# Editing a nanobody against a BrnT family toxin

The target is a BrnT family toxin from Desulfovibrionaceae.

Target sequence: MRFAWDEDKNTSNFYKHGLWLEDAWAVFQGPMTIRVDDRRDYGETRYVALGCLENTIVFLAYALRDGAVRVISMRRANKAERKIYEAEAQV

Starting nanobody, numbered sequentially along the chain: QVKLEESGGGLVQAGGSLRLSCAASGRTSEIFLMGWFRQTPGKERELVAAIFIGNGVAHYADSVKGRFTISRDNAKSTVYLQMNSLKPEDTAVYYCAAYVVPTKKDYWGPGTQVTVSS

Predicted starting complex, target first:
Amino acid sequence: MRFAWDEDKNTSNFYKHGLWLEDAWAVFQGPMTIRVDDRRDYGETRYVALGCLENTIVFLAYALRDGAVRVISMRRANKAERKIYEAEAQV
Amino acid sequence: QVKLEESGGGLVQAGGSLRLSCAASGRTSEIFLMGWFRQTPGKERELVAAIFIGNGVAHYADSVKGRFTISRDNAKSTVYLQMNSLKPEDTAVYYCAAYVVPTKKDYWGPGTQVTVSS
């Protein structure tokens, strides 16, 4: 069982969003709001989540495939997503 | 190093329930993700359920959603798999696994047999 990412996607994610996929493990240390991404049949179960990386609310896409959690993309949450996170991730 | 030890396997009739336990020892503070895999002869291991130790988020294979529940007891460094409404196709050796960071290493238990009879 692994926590993984594609290295080309890691590089492109940094140039697009200023965030490294390799840092996504830290998001799983704190509260998250998660839903299944069922807009398409990806051939795998995909998830979208809002969470926190350091002091930044982030949007995270990942999948569960071949016994691995695979990080697909990560970006800063927009204003609407931040409001959702603040309302739903409060316990 | 992390050592894993499963318990709770056995023989059960279809429709029945079992609870598996996986106790971790050693450098358990580095465990990031724990879960259960299962394997039938001649097939590769498949993920059954996984849980993130830091926040308790759980994921399940489609074939077990609604029937199996993974949970954690961080004080005991233990995860559980509650298996309800068991089917003959759930018959397998069940393996506990742990993924640690920053070393990115997998650790595996020796496995426990679950047999579901018709």
């Amino acid at each position: 069982m692994r926590f993984a990412w594609d290295e080309d996607k890691n590089t492109s994610n940094f140039y697009k969003h200023g965030l490294w996929l390799e840092d996504a493990w830290a998001v799983f240390q704190g509260p998250m709001t998660i839903r299944v991404d069922d807009r398409r049949d990806y051939g795998e179960t995909r998830y979208v989540a809002l969470g926190c990386l350091e002091n930044t609310i982030v949007f995270l896409a990942y999948a569960l495939r071949d016994g691995a959690v695979r990080v697909i993309s990560m970006r800063r949450a927009n204003k609407a997503e931040r409001k959702i996170y603040e309302a739903e991730a409060q316990v | 190093q992390v050592k894993l030890e499963e318990s709770g396997g056995g023989l059960v009739q279809a429709g029945g329930s079992l609870r598996l336990s996986c106790a971790a020892s050693g450098r358990t503070s580095e465990i990031f993700l724990m879960g259960w895999f299962r394997q039938t002869p001649g097939k590769e291991r498949e993920l059954v359920a996984a849980i993130f130790i830091g926040n308790g988020v759980a994921h399940y294979a489609d074939s077990v959603k609604g029937r199996f529940t993974i949970s954690r007891d961080n004080a005991k460094s233990t995860v559980y798999l509650q298996m309800n409404s068991l089917k003959p196709e759930d018959t397998a050796v069940y393996y506990c696994a742990a993924y640690v960071v920053p070393t990115k290493k997998d650790y595996w238990g020796p496995g426990t047999q679950v047999t579901v009879s018709s």

All structures and verdicts on binding here come from computation, and none from experiment.

## Trial 1: K104W

K104W is predicted to be strongly deleterious relative to the starting design, which remains the template, the best design so far. The binder's Lys104, in CDR3, only grazes target Trp5, yet with tryptophan here the nanobody has no reliable pose. A rigid indole may be harder to accommodate than flexible lysine, though so slight a contact explains little.

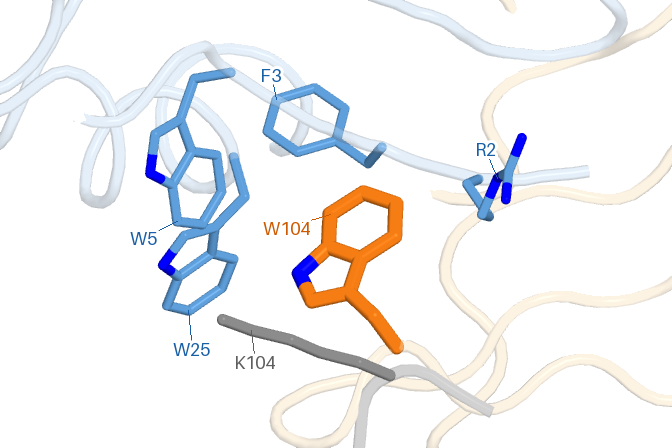
K104W overlaid on the earlier pose, with the old side chain gray, the new one orange, and target Arg2, Phe3, Trp5 and Trp25 blue. Each close-up shows one of several predicted models, with close polar atoms joined by dashes; some don't hold up in repeat predictions, and the text doesn't count them.

## Trial 2: Y99R

Y99R is also predicted to be strongly deleterious. In the template, CDR3 Tyr99 lies against target Met1, Arg2 and Phe3 and hydrogen-bonds to the Phe3 backbone. The arginine variant cannot be placed with confidence. One possible reason is that it brings a positive charge close to target Arg2.

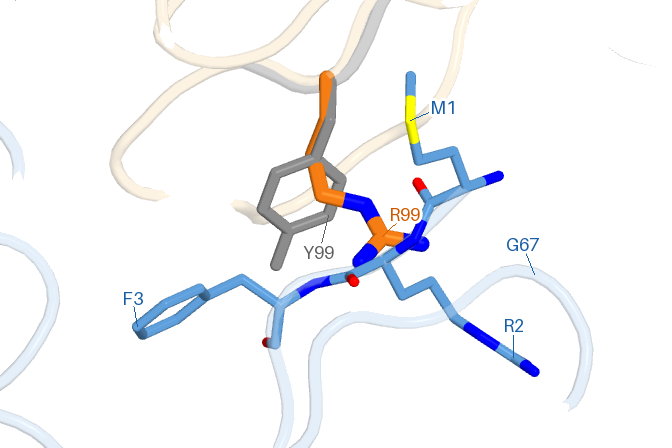
Y99R overlaid on the earlier pose, beside target Met1, Arg2, Phe3 and Gly67.

## Trial 3: G54Q+N55I

The CDR2 pair G54Q+N55I is predicted to be deleterious. Binder Gly54 just brushes target Phe28 and Gln29, while its neighbor Asn55 hydrogen-bonds to the backbone of target Phe28 and Gly30. An isoleucine side chain cannot make such bonds, which may explain the variant's uncertain pose, but the edits are not separated here.

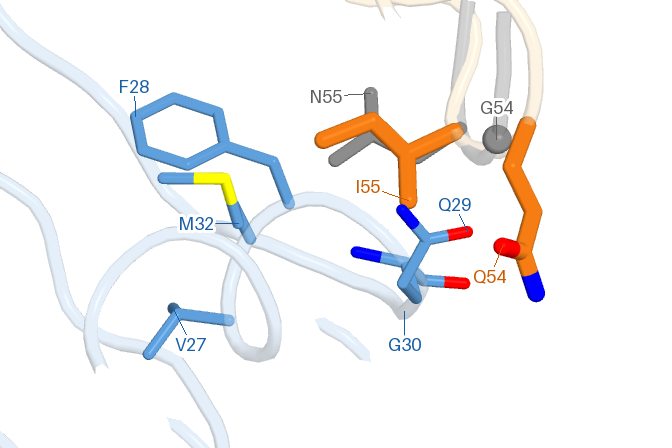
G54Q+N55I overlaid on the earlier pose, near target Phe28, Gln29 and Gly30.

## Trial 4: V101F

V101F is predicted to be beneficial and enters the template. Val101 in CDR3 has no steady contact with the target, whereas Phe101 packs against target Phe3, Trp5 and Trp25. The larger ring probably reaches an aromatic patch that valine is too short to cover. Elsewhere, binder Asn55 gains a backbone-to-backbone hydrogen bond with target Phe28.

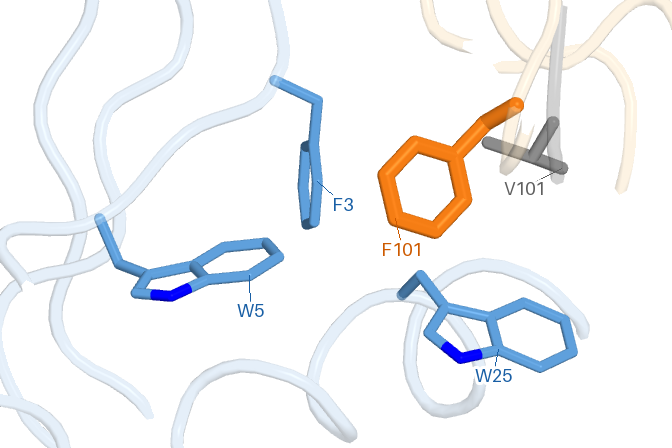
V101F with target Phe3, Trp5 and Trp25.

## Trial 5: N55S+Y99W

Against the new template, N55S+Y99W is predicted to be strongly deleterious. No dependable pose emerges. Serine may be too short to reproduce the bonds from binder Asn55 to the target backbone, and tryptophan may fit poorly where binder Tyr99 meets target Met1, Arg2 and Phe3. Either edit, or both, could be responsible.

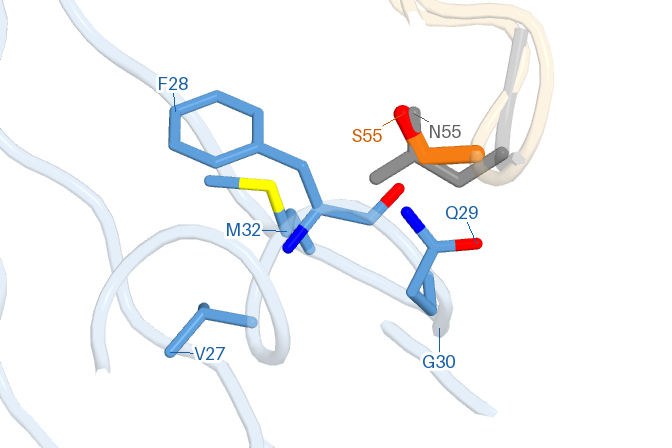
N55S overlaid on the earlier pose, near target Phe28, Gln29 and Gly30.

## Trial 6: G54R

G54R is predicted to be deleterious. Arginine turns glycine's glancing contact with target Gln29 into real packing, and binder Phe32 also reaches Gln29. However, binder Asn55 loses its backbone-to-backbone bond with target Phe28. Replacing a flexible glycine may shift CDR2 at a cost that the added packing does not repay.

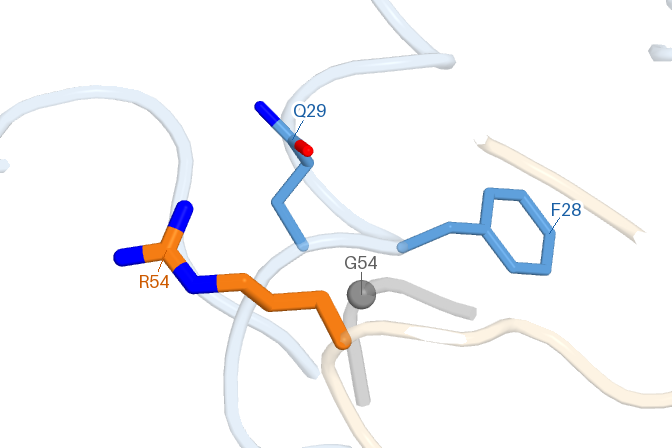
G54R with target Phe28 and Gln29.

## Trial 7: G54L+Y99M

Together, G54L+Y99M are predicted to be strongly deleterious. The variant's position on the target is unresolved. Leucine adds bulk near target Phe28 and Gln29, while methionine removes the ring and hydroxyl that the binder presents to the target's N-terminus. The trial cannot apportion the loss between them.

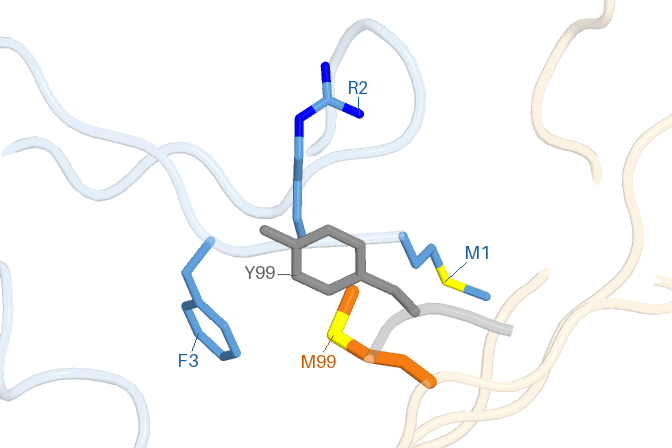
Y99M with target Met1, Arg2 and Phe3.

## Trial 8: G54K+N55Q

The prediction for G54K+N55Q is strongly deleterious. Neither new side chain can be located reliably. Glutamine keeps the amide of binder Asn55 but carries it one carbon farther out, possibly spoiling its alignment with the backbone of target Phe28 and Gly30. The lysine's own effect is not isolated.

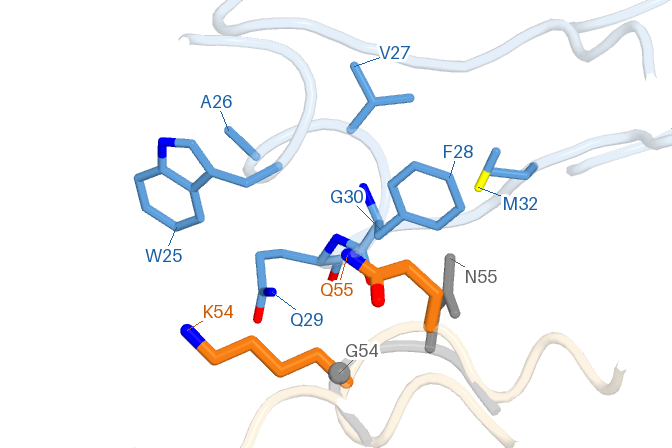
G54K+N55Q overlaid on the earlier pose, near target Trp25, Phe28, Gln29 and Gly30.

## Trial 9: V57W

V57W is predicted to be strongly deleterious. Val57 in CDR2 rests against target Ile34, a match of compact aliphatic side chains, and tryptophan leaves no convincing pose. Unlike Val101, this valine already reaches a partner, so extra bulk may simply crowd it.

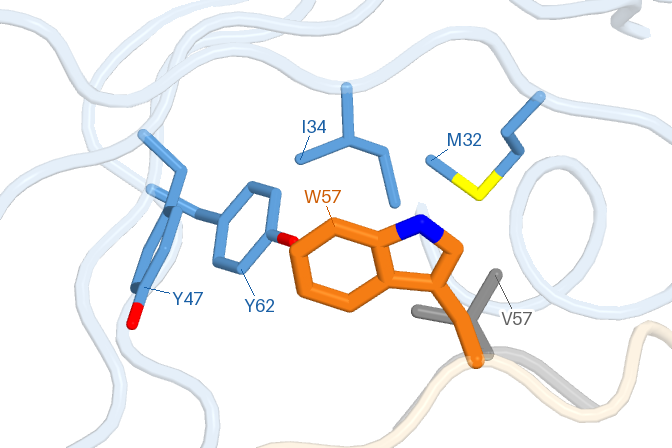
V57W with target Met32, Ile34, Tyr47 and Tyr62.

## Trial 10: Y99V

A strongly deleterious effect is predicted for Y99V. The template's tyrosine spans target Met1, Arg2 and Phe3, but the variant has no well-defined placement. Valine is probably too short to follow this stretch, and it offers no polar side-chain group to the target backbone.

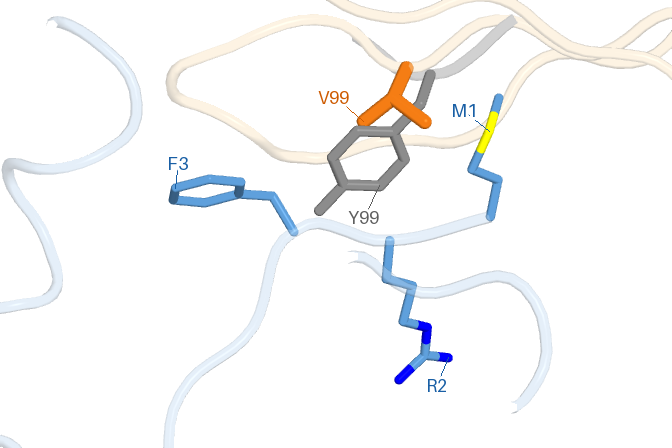
Y99V with target Met1, Arg2 and Phe3.

## Trial 11: G35W+H59Y

G35W+H59Y is predicted to be deleterious. In CDR2, Tyr59 reproduces histidine's packing against target Tyr47, Tyr62 and Leu64 and its hydrogen bond to Tyr62. In CDR1, Gly35 scarcely meets target Met1, whereas Trp35 contacts target Arg2 and Gly67 and hydrogen-bonds to the Gly67 backbone.

The surrounding contacts change too. Binder Leu47 gains target Asp66, binder Lys104 gains target Met1, and binder Asp106 forms a salt bridge with target Arg2. Meanwhile, binder Leu33 and Phe37 lose target Met1, and Phe37 also loses target Gly67. The new contacts may come at the expense of a better existing fit, although neither edit is tested alone.

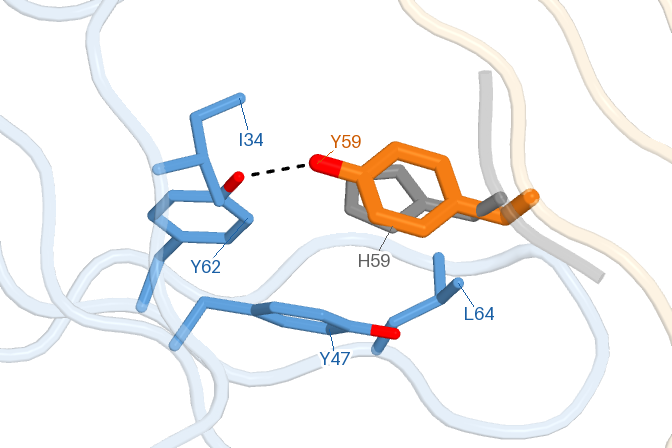
H59Y with target Ile34, Tyr47, Tyr62 and Leu64.

## Trial 12: F32K+F52L

F32K+F52L is predicted to be strongly deleterious. Phe32 in CDR1 sits against target Phe3, Trp25 and Phe28, and Phe52 in CDR2 against target Phe3, Phe28 and Val69. Without these rings, no trustworthy pose is found. Lysine would bring charge into a nonpolar patch and leucine would cover less of it, so both could contribute.

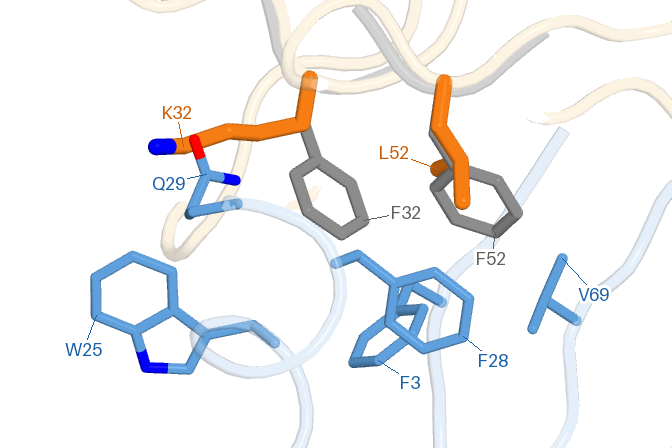
F32K+F52L overlaid on the earlier pose, with target Phe3, Trp25, Phe28 and Val69.

## Trial 13: N55L

On its own, N55L is predicted to be strongly deleterious. Leucine resembles asparagine in size, but its side chain cannot hydrogen-bond to the backbone of target Phe28 and Gly30, and the pose becomes uncertain. This single edit suggests that binder position 55 depends on polar chemistry as well as shape.

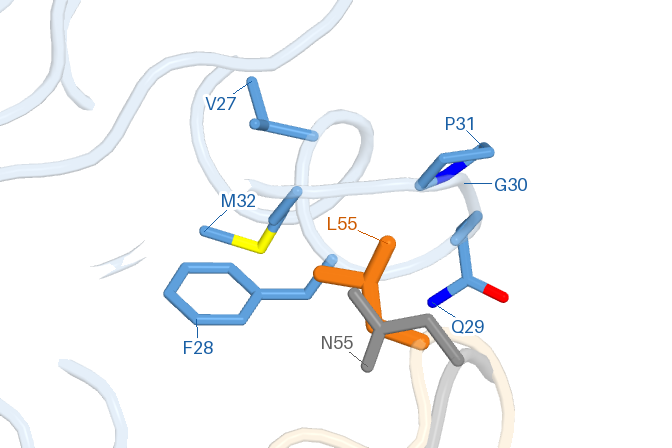
N55L overlaid on the earlier pose, near target Phe28, Gln29 and Gly30.

## Trial 14: D106I

D106I is likewise predicted to be strongly deleterious. Asp106 in CDR3 hydrogen-bonds to the backbone of target Met1, while the isoleucine variant finds no clear pose. Losing the carboxylate plausibly removes a polar anchor at the very start of the target chain.

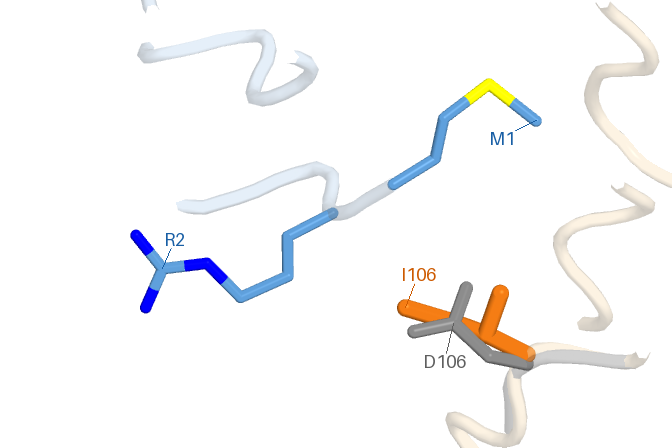
D106I overlaid on the earlier pose, beside target Met1 and Arg2.

## Trial 15: G54K+Y99E

G54K+Y99E is predicted to be beneficial, and both edits join V101F in the template. Binder Lys54 packs against target Gln29, which glycine hardly reaches. Binder Glu99 gives up tyrosine's packing with target Met1 and Phe3, keeps Arg2, and hydrogen-bonds to the Phe3 backbone. Its negative charge may suit the neighborhood of Arg2, although no salt bridge is modelled.

Elsewhere, binder Lys104 now bonds to the target Phe3 backbone and lies against target Trp5, and binder Phe32 gains target Gln29. Binder Asn55 loses its backbone-to-backbone bond with target Phe28 and its packing with Gly30. Since G54R makes similar changes around CDR2 yet is predicted to be deleterious, Glu99 is a tempting explanation, but the credit belongs to the pair.

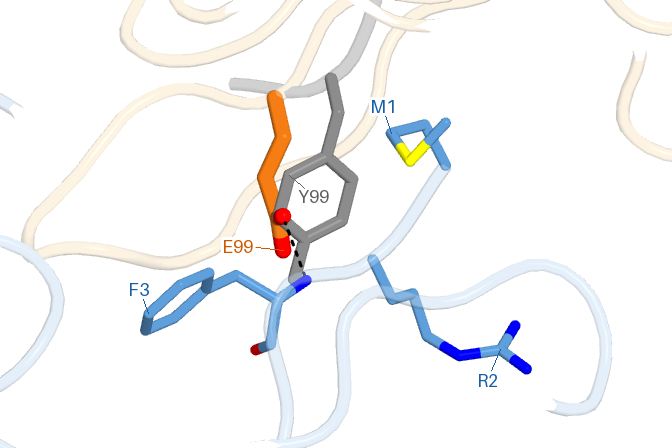
Y99E with target Met1, Arg2 and Phe3.

## Trial 16: T103S

T103S is predicted to be neutral, so the template keeps threonine. Neither residue at this CDR3 position makes a lasting contact with the target, which probably explains why removing a methyl group matters little.

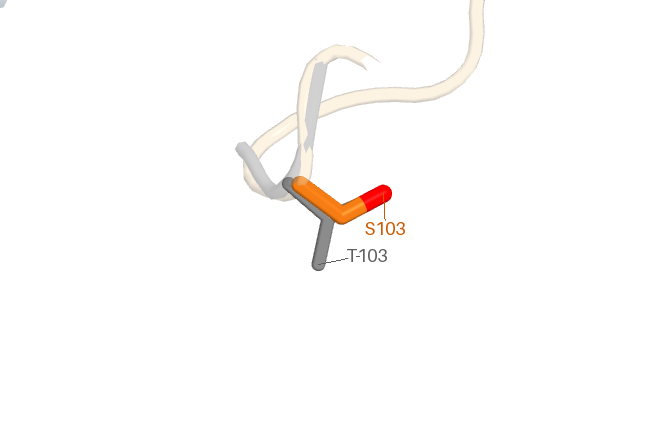
T103S, with no target residue near enough to be drawn.

## Trial 17: I31L+L33I

The CDR1 pair I31L+L33I is predicted to be beneficial and is carried into the template. Binder position 31 has no steady target contact before or after. Binder Leu33 packs against target Met1, whereas Ile33 only skims target Val69. These contacts do not explain the gain, and neither edit is isolated.

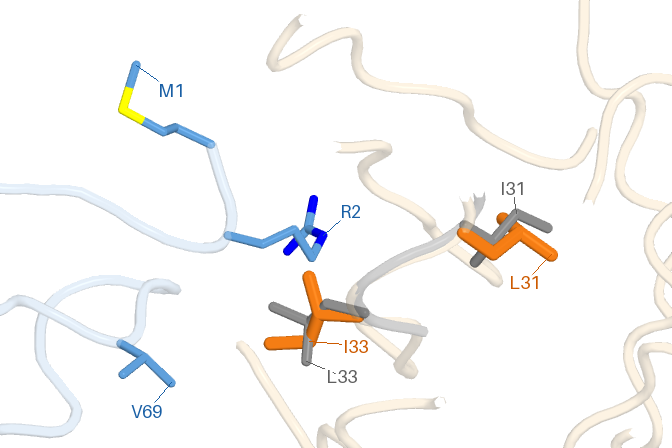
I31L+L33I with target Met1, Arg2 and Val69.

## Trial 18: N55T

N55T is predicted to be deleterious, and the template retains asparagine. Binder Thr55 rests against target Gln29 and Gly30 but lacks asparagine's hydrogen bonds to the backbone of target Phe28 and Gly30. Binder Asp106 gains a salt bridge with target Arg2, while binder Glu99 loses its packing there. As with the other replacements at position 55, disturbing asparagine's bonding geometry is a plausible cause.

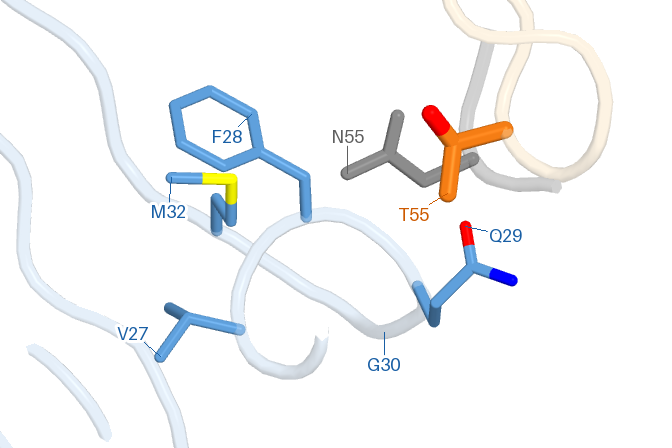
N55T with target Phe28, Gln29 and Gly30.

## The final design: I31L+L33I+G54K+Y99E+V101F

The best design overall is the template from trial 17. It is predicted to be far better than the starting nanobody, with a confidently modelled interface.

Final sequence: QVKLEESGGGLVQAGGSLRLSCAASGRTSELFIMGWFRQTPGKERELVAAIFIKNGVAHYADSVKGRFTISRDNAKSTVYLQMNSLKPEDTAVYYCAAEVFPTKKDYWGPGTQVTVSS

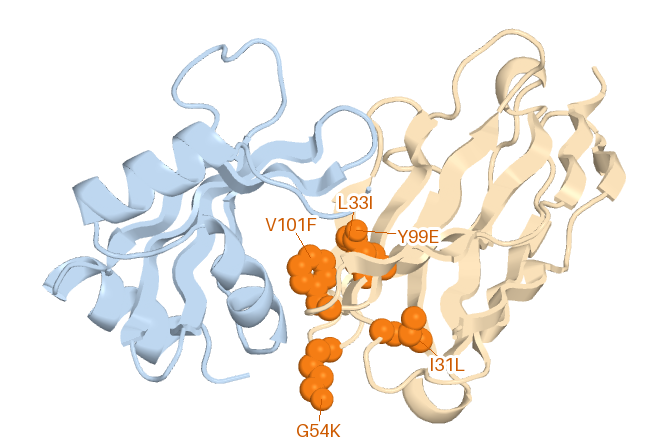
The whole final complex, with the target pale blue, the binder pale orange, and side chains that differ from the start as orange spheres.

## What this target wants from a binder

The predictions favor aromatic cover for the target patch formed by Phe3, Trp5, Trp25 and Phe28. Binder Phe32, Phe52 and Phe101 provide it, with Pro102 also resting against target Trp25. V101F is the only edit predicted to be beneficial in isolation.

They also favor polar side chains that meet the target's backbone. Binder Asn55 bonds to target Phe28 and Gly30, and every variant that replaces it fares worse. Binder Glu99 and Lys104 bond to target Phe3, with Glu99 supported only in combination with Lys54, which lies against target Gln29. Aspartate is preferred to isoleucine at binder position 106, although its early bond to target Met1 is not among the final contacts.

Around these anchors, the modelled interface keeps a compact binder Val57 against target Ile34, and binder His59 against target Tyr47, Tyr62 and Leu64. The nanobody's framework adds nonpolar contacts from Phe37 to target Gly67 and from Leu47 to target Leu64.

The predictions disfavor tryptophan at binder positions 57 and 104, arginine or valine at 99, arginine at 54, and the joint loss of the rings at 32 and 52. Added hydrophobic bulk appears useful where it reaches uncovered aromatic surface, but it is a poor substitute for a side chain that already hydrogen-bonds to the target's backbone.